The target is an M12 family metallopeptidase from Granulicoccus phenolivorans.

Target sequence: MSNVRNDRQRSRWRGKVPYEIADTISPIGRQQIADAMAAWTTVAPVSFVARTGESDYIFFHAGDEECFSTSVGHAGGKQRIGCEFPLTPRMVSGSSLAAENQANGGQVDCVFAGADGAIYVMWTVGSGLWSDPVGLTARGTAVPGGPVALHHQGGIGQLDALFVDGNGVVNVMWVN

Starting minibinder sequence: MSRSPDEDEEELRRIKIQIALIIGLDDPDVLERVREEAEALGGAMSRRERRALERKIAELRRR

Predicted starting complex, target first:
């Protein structure tokens, strides 16, 4: 019969919780993770440290739409947390780029087909910094690094994006 | 096409729930609130994790 306090300590982390974040997770995703960890540090006696070789740690990685972890509580070794994180998009060297003012003025959009075959957009407003790239389609939708085009559809305030998919079909996306 | 502020906030809540599951909290009232938050939110916890959390809460409340 184990009802002593030592049994409960088996499921708790000692001291600080080491963590790593997969390289595929973007700066935005890394910030989401940091904010979430900070929120728990504020209300519970827990702290988080970047892993420097510890055998027991949390590993954050891109998962499907449902968030999950490999185990509940401290289980020893690498324990994974997967959620839908924004990923770092990769470009193919020599990729086609298209840029155009967004229909409502003041913003410039840039579109490209990433190495993973998703179409990405990034933008700037006025003289501001450019955004991180944001995926607009599932991976494999476009030919990696393939042709893209942007153009205003005159008279309706619409910006159209065109690309060719892996089946050779022209696709269009738009915003107004 | 960026994710809306509401969608970003929901994802932050899902990440918080997963962190709560793994860090080994031992307050059954906190864990019950995590369970309730996960159920209200959706997509934050698998069936396996829900069952494990329910068992943990029951163990912590025994005697």
């Amino acid at each position: 019969m184990s009802n002593v306090r030592n049994d409960r300590q088996r499921s708790r982390w000692r001291g600080k919780v080491p963590y790593e974040i997969a390289d595929t997770i973007s700066p935005i995703g890394r910030q989401q993770i940091a904010d979430a960890m900070a929120a728990w540090t504020t209300v519970a006696p827990v702290s988080f440290v970047a892993r420097t070789g510890e055998s027991d740690y949390i590993f954050f990685h891109a998962g499907d739409e449902e968030c999950f972890s490999t185990s509940v509580g401290h289980a020893g070794g690498k324990q994974r947390i997967g959620c839908e994180f924004p990923l770092t998009p990769r470009m193919v060297s020599g990729s086609s780029l298209a840029a155009e003012n967004q229909a409502n003025g003041g913003q410039v959009d840039c579109v490209f087909a990433g190495a993973d075959g998703a179409i990405y957009v990034m933008w700037t407003v006025g003289s501001g910094l450019w955004s991180d790239p944001v995926g607009l389609t599932a991976r494999g939708t476009a030919v990696p690094g393939g042709p893209v085009a942007l153009h205003h559809q005159g008279g309706i305030g619409q910006l159209d994006a065109l690309f060719v998919d892996g089946n050779g079909v022209v696709n269009v996306m738009w915003v107004n | 096409m960026s994710r809306s502020p509401d969608e970003d906030e929901e994802e932050l809540r899902r990440i918080k729930i997963q962190i709560a599951l793994i860090i080994g909290l031992d307050d059954p009232d906190v864990l019950e609130r995590v369970r309730e938050e996960a159920e209200a939110l959706g997509g934050a916890m698998s069936r396996r994790e829900r069952r494990a959390l329910e068992r943990k809460i029951a163990e912590l409340r025994r005697r």

All structures and binding outcomes here are computed predictions, and none comes from an experiment.

## Mutant 1: A20M

The starting design is the first reference. Its A20, in helix 1, rests against target W40. With A20M, predicted affinity decreases. Methionine still touches W40, but binder I23 loses target V46, suggesting that the longer side chain disturbs nearby packing.

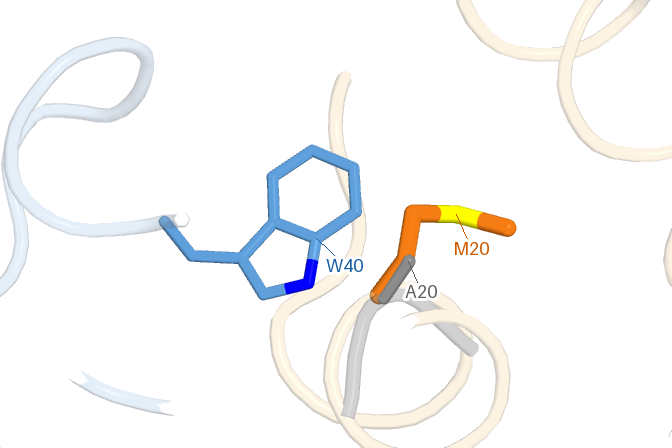
A20M beside target W40, with the old side chain gray, the new one orange and the target blue. Each close-up shows one of several predicted models, with close polar atoms joined by dashes; the description keeps to bonds found in a majority of the models.

## Mutant 2: S2D and R48L

Binder S2, in the opening loop, grazes target W123, while R48 in helix 3 hydrogen-bonds to the backbone of target S69 and T70. Predicted affinity is essentially unchanged by S2D with R48L, so the reference stays. Aspartate packs against W123 and leucine has no lasting contact. These effects may be small, or may cancel.

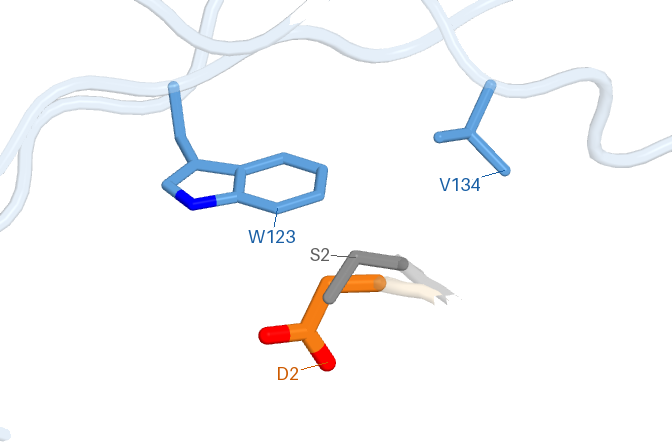
S2D with target W123 and V134.

## Mutant 3: E11Y and R48E

Binder E11, in helix 1, packs against target E84 and hydrogen-bonds to its backbone, bringing like charges together. E11Y is paired with R48E, at the arginine bonded to target S69 and T70. Predicted affinity holds level, and neither change is kept. Tyrosine preserves the E84 contacts without the charge, but binder E48 lets go of the target, and binder I15 and G43 lose target C83 and C67, respectively. Losses may offset a gain.

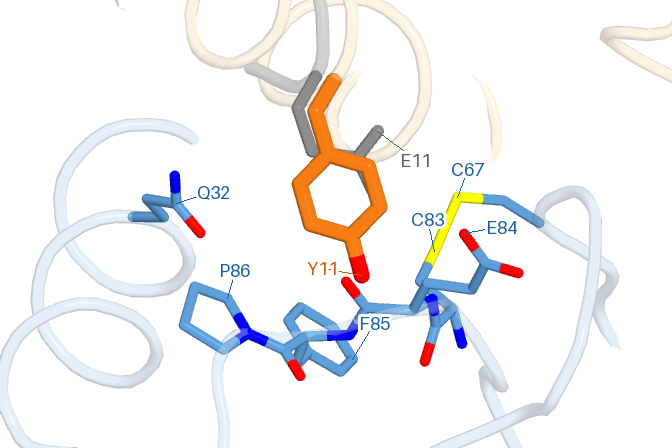
E11Y near target C83, E84 and F85.

## Mutant 4: K16F and I23W

In helix 1, binder K16 touches target A36 and A39, and its backbone bonds to W40. Binder I23 lies against target W40, V46 and F48. K16F with I23W makes predicted affinity much lower. No reliable binding arrangement emerges; the aromatic rings may be too bulky, though neither can be blamed individually.

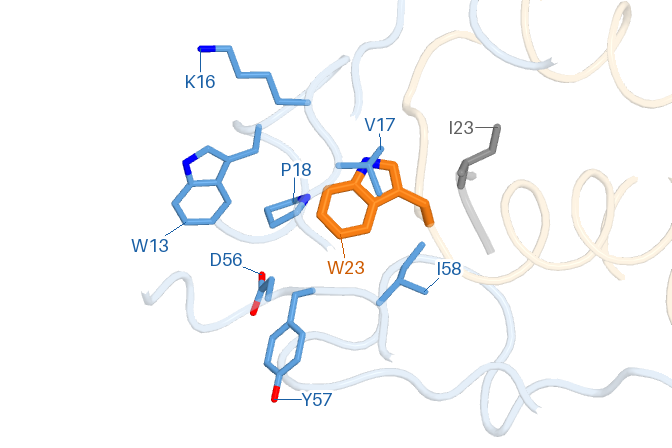
I23W near target W13, V17 and I58.

## Mutant 5: E11Q

E11Q alters only the binder glutamate lying against target E84. Predicted affinity increases, and this mutant becomes the reference. Glutamine keeps the backbone hydrogen bond, although the packing on E84 goes, as does binder I15's contact with target C83. Relief of charge repulsion is the likely benefit. Tyrosine also removed the charge, but its bulk or the accompanying R48E may have masked that.

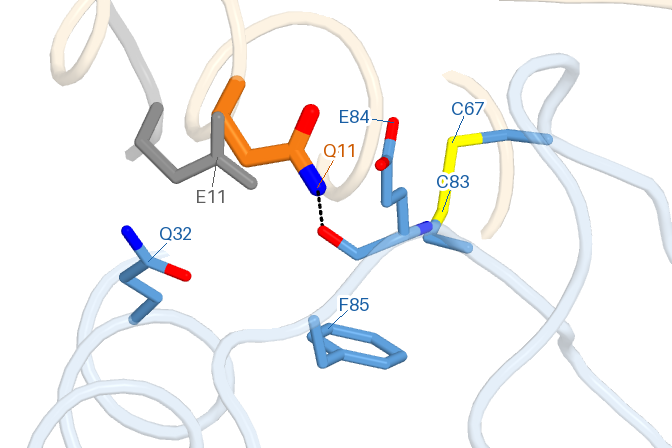
E11Q near target C83, E84 and F85.

## Mutant 6: D8R and D29E

Binder D8 in helix 1 only brushes target Q32, and D29 in helix 2 has no persistent contact. Predicted affinity is higher with D8R and D29E, and both enter the reference.

Neither new side chain engages the target steadily, but the binder shifts. Its K16 now packs on target W40, and its I22 and I23 form backbone hydrogen bonds with target G73 and W13, respectively. Binder E49 loses target F68 and S69, and binder A52 loses V72. The new seating may explain the gain, but the contacts do not reveal which change causes it.

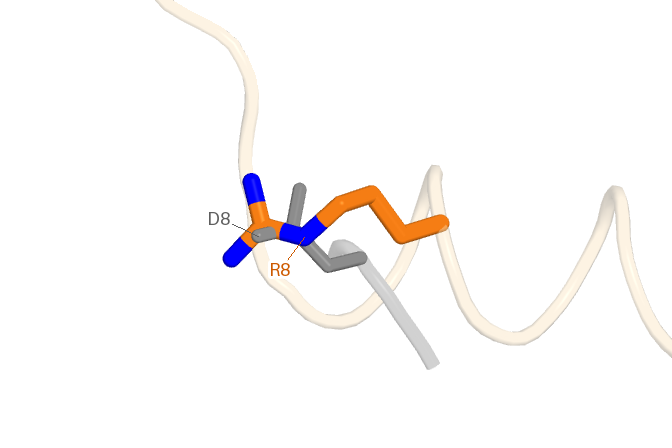
D8R, with the old binder overlaid on the new pose and no target residue close enough to draw.

## Mutant 7: L21R

Binder L21, in helix 1, makes a backbone-to-backbone hydrogen bond with target G73. On making L21R, predicted affinity decreases sharply. That bond survives and arginine adds one to target S69, but the binder moves: its L25, D26 and V30 lose target A44, R12 and W40, respectively. New contacts elsewhere with W40 and R12 apparently cannot compensate. Leucine may help hold the binder in position.

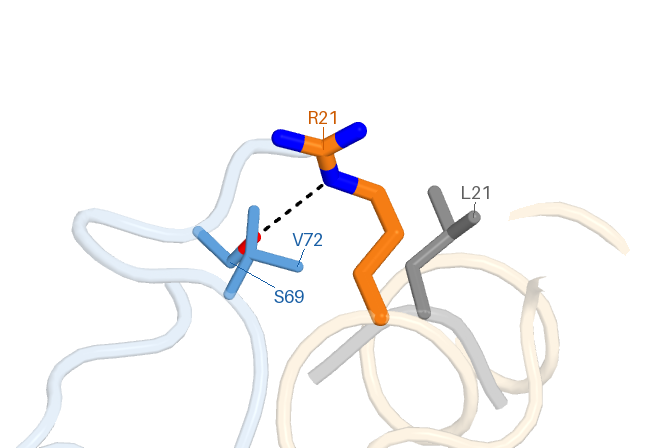
L21R with target S69 and V72.

## Mutant 8: A20E

A20E puts a charge in place of the small binder alanine against target W40. Predicted affinity is lower. Glutamate still touches W40, but the binder shifts, breaking the backbone bonds from its I22 and I23 to target G73 and W13. Since methionine also lowered predicted affinity, limited room is the simplest explanation.

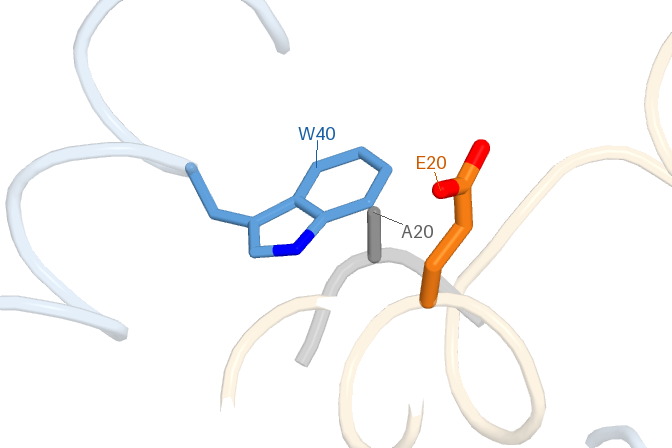
A20E beside target W40.

## Mutant 9: I23L

Binder I23 now sits among target W13, V17, V46 and F48, with a backbone bond to W13. With I23L, predicted affinity increases, giving a new reference. Leucine keeps all of these except V46, while binder I19 loses target F48. Added contacts therefore do not explain the gain. Leucine branches farther from the backbone, which may suit this hydrophobic pocket or the helix better.

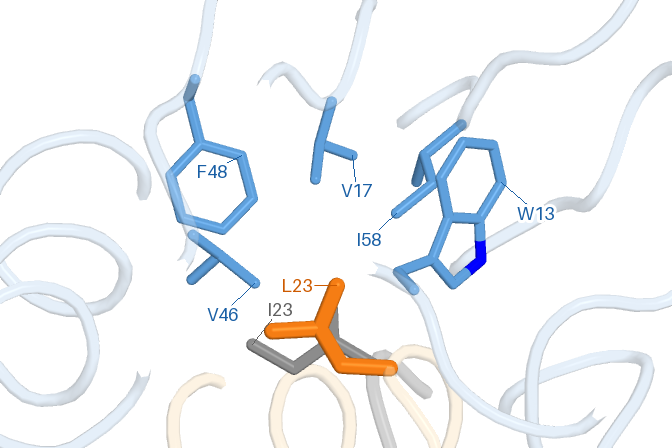
I23L among target W13, V17, V46, F48 and I58.

## Mutant 10: V30Q

Binder V30, in helix 2, packs against target W40. V30Q leaves predicted affinity lower. Glutamine only skims target W40 and V43, and nearby packing rearranges, with binder K16 also losing W40. A compact nonpolar group probably covers the tryptophan better than a flexible amide.

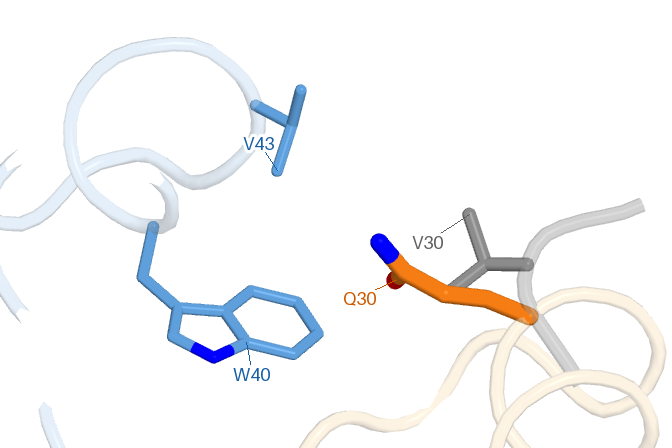
V30Q near target W40 and V43, with the old binder overlaid on the new pose.

## Mutant 11: L21F and I22Q

Binder L21 and I22 both bond to target G73 through the backbone. I22 also bonds to target W13 and packs against I58, S69, Q79 and I81. When L21F and I22Q are combined, predicted affinity decreases. The backbone bonds remain, and glutamine adds hydrogen bonds to target Q79 and the R80 backbone. These may not repay the cost of placing an amide between isoleucines, or the phenylalanine may be responsible.

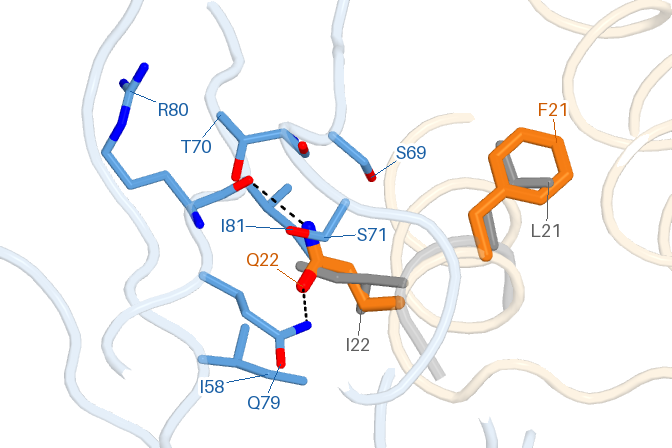
I22Q and L21F with target I58, S69, Q79, R80 and I81.

## Mutant 12: L21A and E59M

L21A shortens the binder residue bonded to target G73, and E59M replaces a helix 3 glutamate touching target V72. Predicted affinity is far lower. Alanine keeps the backbone bond, methionine has no steady contact, and binder M1 loses target L136. Either change could be responsible, but every replacement of L21 so far comes with a drop, hinting that its side chain matters in ways the contacts miss.

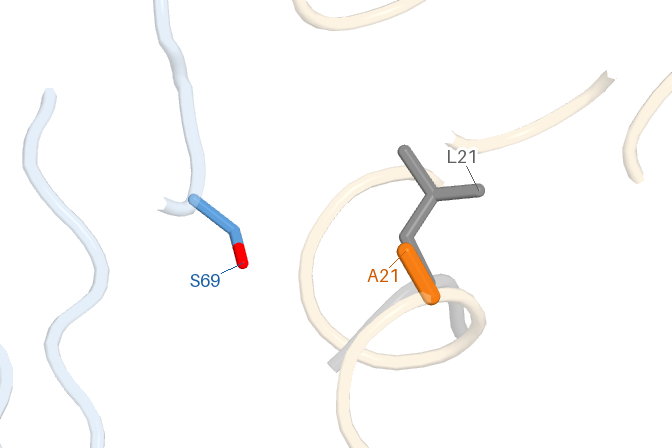
L21A beside target S69.

## Mutant 13: R61E

R61E reverses a charge in binder helix 3, at a residue without a stable target contact. Predicted affinity stays about the same, and the reference stands. Glutamate makes no lasting contact either, as expected away from the interface.

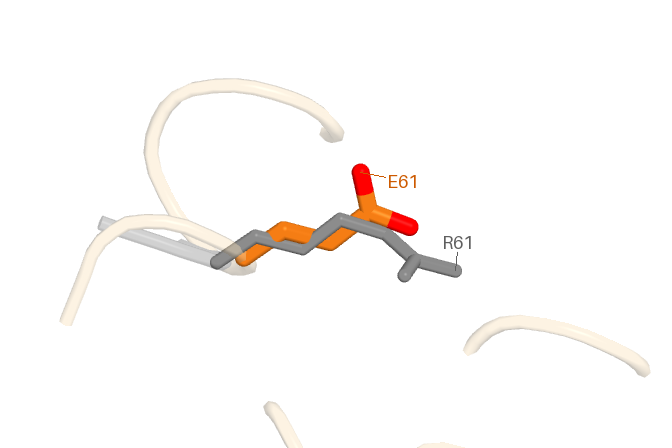
R61E, with no target residue close enough to draw.

## Mutant 14: E39R

Binder E39, in helix 2, has no regular partner on the target. E39R leaves predicted affinity similar and is not retained. Arginine finds no partner either. Binder M1 loses target L136, which suggests that this terminal contact is dispensable.

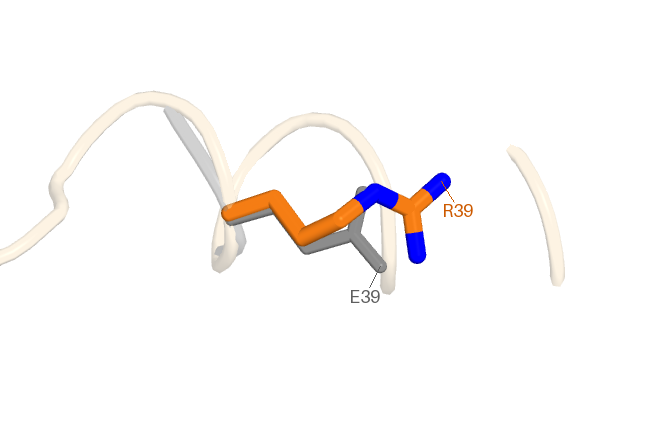
E39R, with no target residue near enough to show.

## Mutant 15: R48A

In the current reference, binder R48 forms a salt bridge with target E66. With R48A, predicted affinity barely moves, and arginine stays. Alanine loses the bridge, so it probably contributes little, as is common for charge pairs exposed to water.

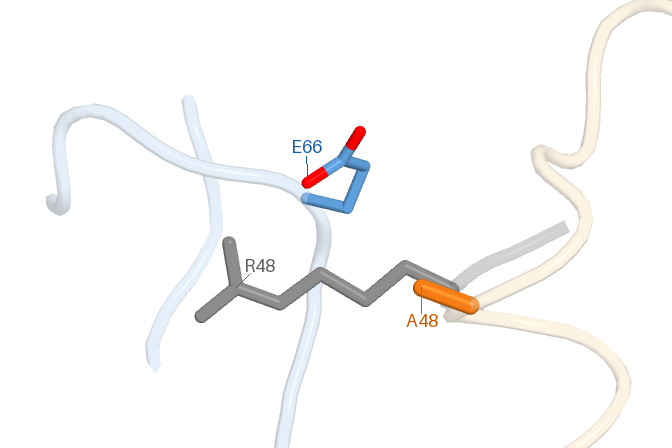
R48A beside target E66.

## Mutant 16: I15L and I22V

Binder I15, in helix 1, touches target Q32, A36 and F85, while I22 lies against target I58, S69, Q79 and I81. I15L with I22V gives comparable predicted affinity, so the reference is kept. Leucine additionally reaches target I33 and C83, and binder R3 gains a salt bridge to target E84. Valine loses S69 and the backbone bond to target W13. Both sites seem to tolerate similar aliphatic residues, although gains and losses could be cancelling.

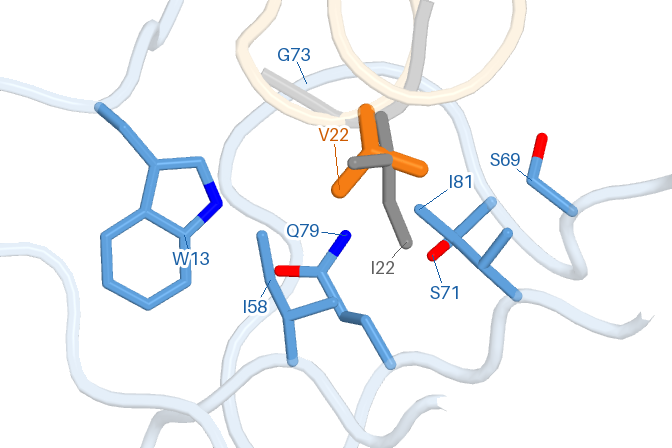
I22V with target W13, I58, S69, Q79 and I81.

## Mutant 17: E49D

Binder E49, in helix 3, packs against the like-charged target E66. Predicted affinity is little affected by E49D, which is not carried forward. Aspartate loses the packing but remains near E66, so any repulsion presumably persists.

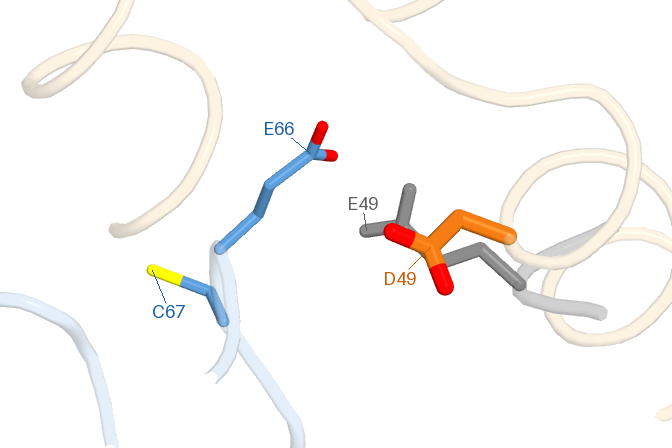
E49D with target E66 and C67.

## Mutant 18: Q18I and D26E

Binder Q18, in helix 1, packs on target C67, F68 and I81 and hydrogen-bonds to S69. Binder D26, in the following loop, forms a salt bridge with target R12. With Q18I and D26E, predicted affinity decreases. Isoleucine keeps the packing but cannot make the side-chain hydrogen bonds, and glutamate scarcely meets R12. Binder K56 also loses its bonds to target S69. The lost polar contacts are a likely cause, though the two changes cannot be separated.

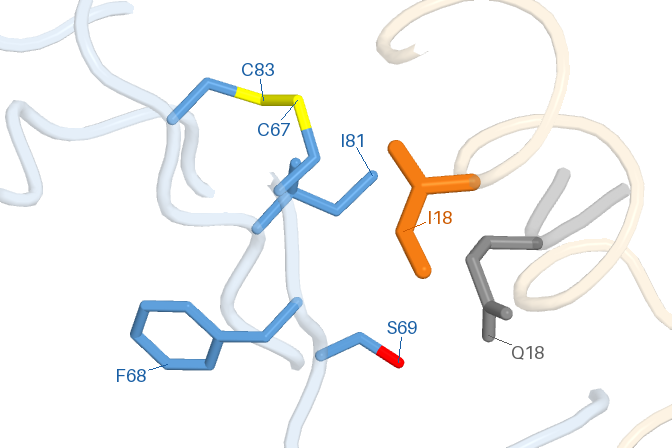
Q18I among target C67, F68, S69 and I81.

## Mutant 19: I22L and L23Q

Binder I22 packs beside target I58 and I81, and L23 against target W13, V17 and F48. Together, I22L and L23Q make predicted affinity much lower. Both positions keep their contacts, though binder D27 and R48 lose salt bridges to target R12 and E66. Burying a polar amide in the hydrophobic pocket is the likeliest cost, but I22L may contribute.

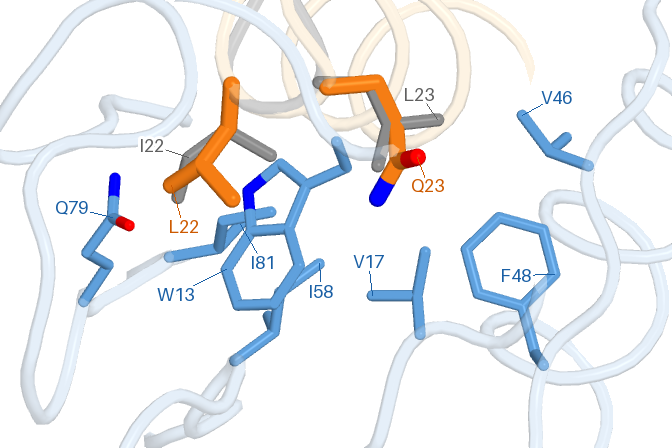
I22L and L23Q with target W13, V17, F48, I58 and I81.

## What this target wants from a binder

The best design is mutant 9, which carries D8R, E11Q, I23L and D29E. Its predicted affinity is much higher than that of the starting design, and its interface is modelled with confidence.

Final sequence: MSRSPDEREEQLRRIKIQIALILGLDDPEVLERVREEAEALGGAMSRRERRALERKIAELRRR

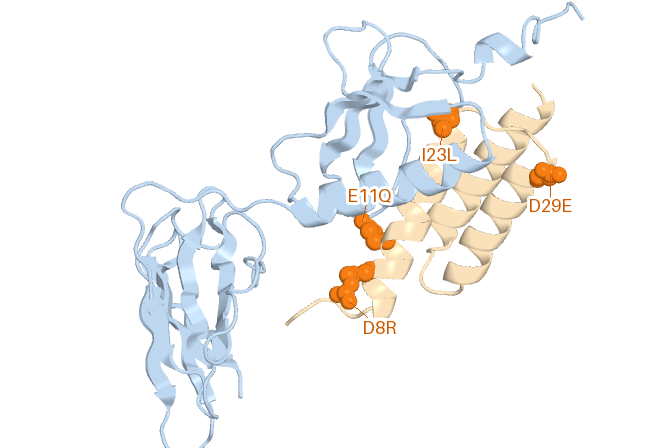
The final complex, with the target pale blue, the binder pale orange and side chains that differ from the start as orange spheres.

Binder helix 1 carries most of the modelled interface. The predictions favor aliphatic side chains at binder positions 15, 19, 22 and 23, with leucine at 23 facing target W13, V17 and F48, although I19 itself is never varied. Around target W40, they favor a small alanine at binder position 20 and a nonpolar valine at 30. Leucine is preferred at 21.

Among polar contacts, the predictions favor neutral glutamine at binder position 11, beside target E84. With less certainty, they support keeping binder Q18 against target S69 and binder D26 against target R12. Binder R8 and E29 help as a pair, apparently indirectly, while positions 39, 48 and 61 tolerate the changes tried.

The predictions argue against larger residues at binder position 20, arginine at 21 and an acid at 11. Paired changes also warn against amides at 22 or 23 and bulky aromatics at 16 and 23 together. An extra hydrogen bond is no guarantee of higher predicted affinity when the fit of helix 1 is altered.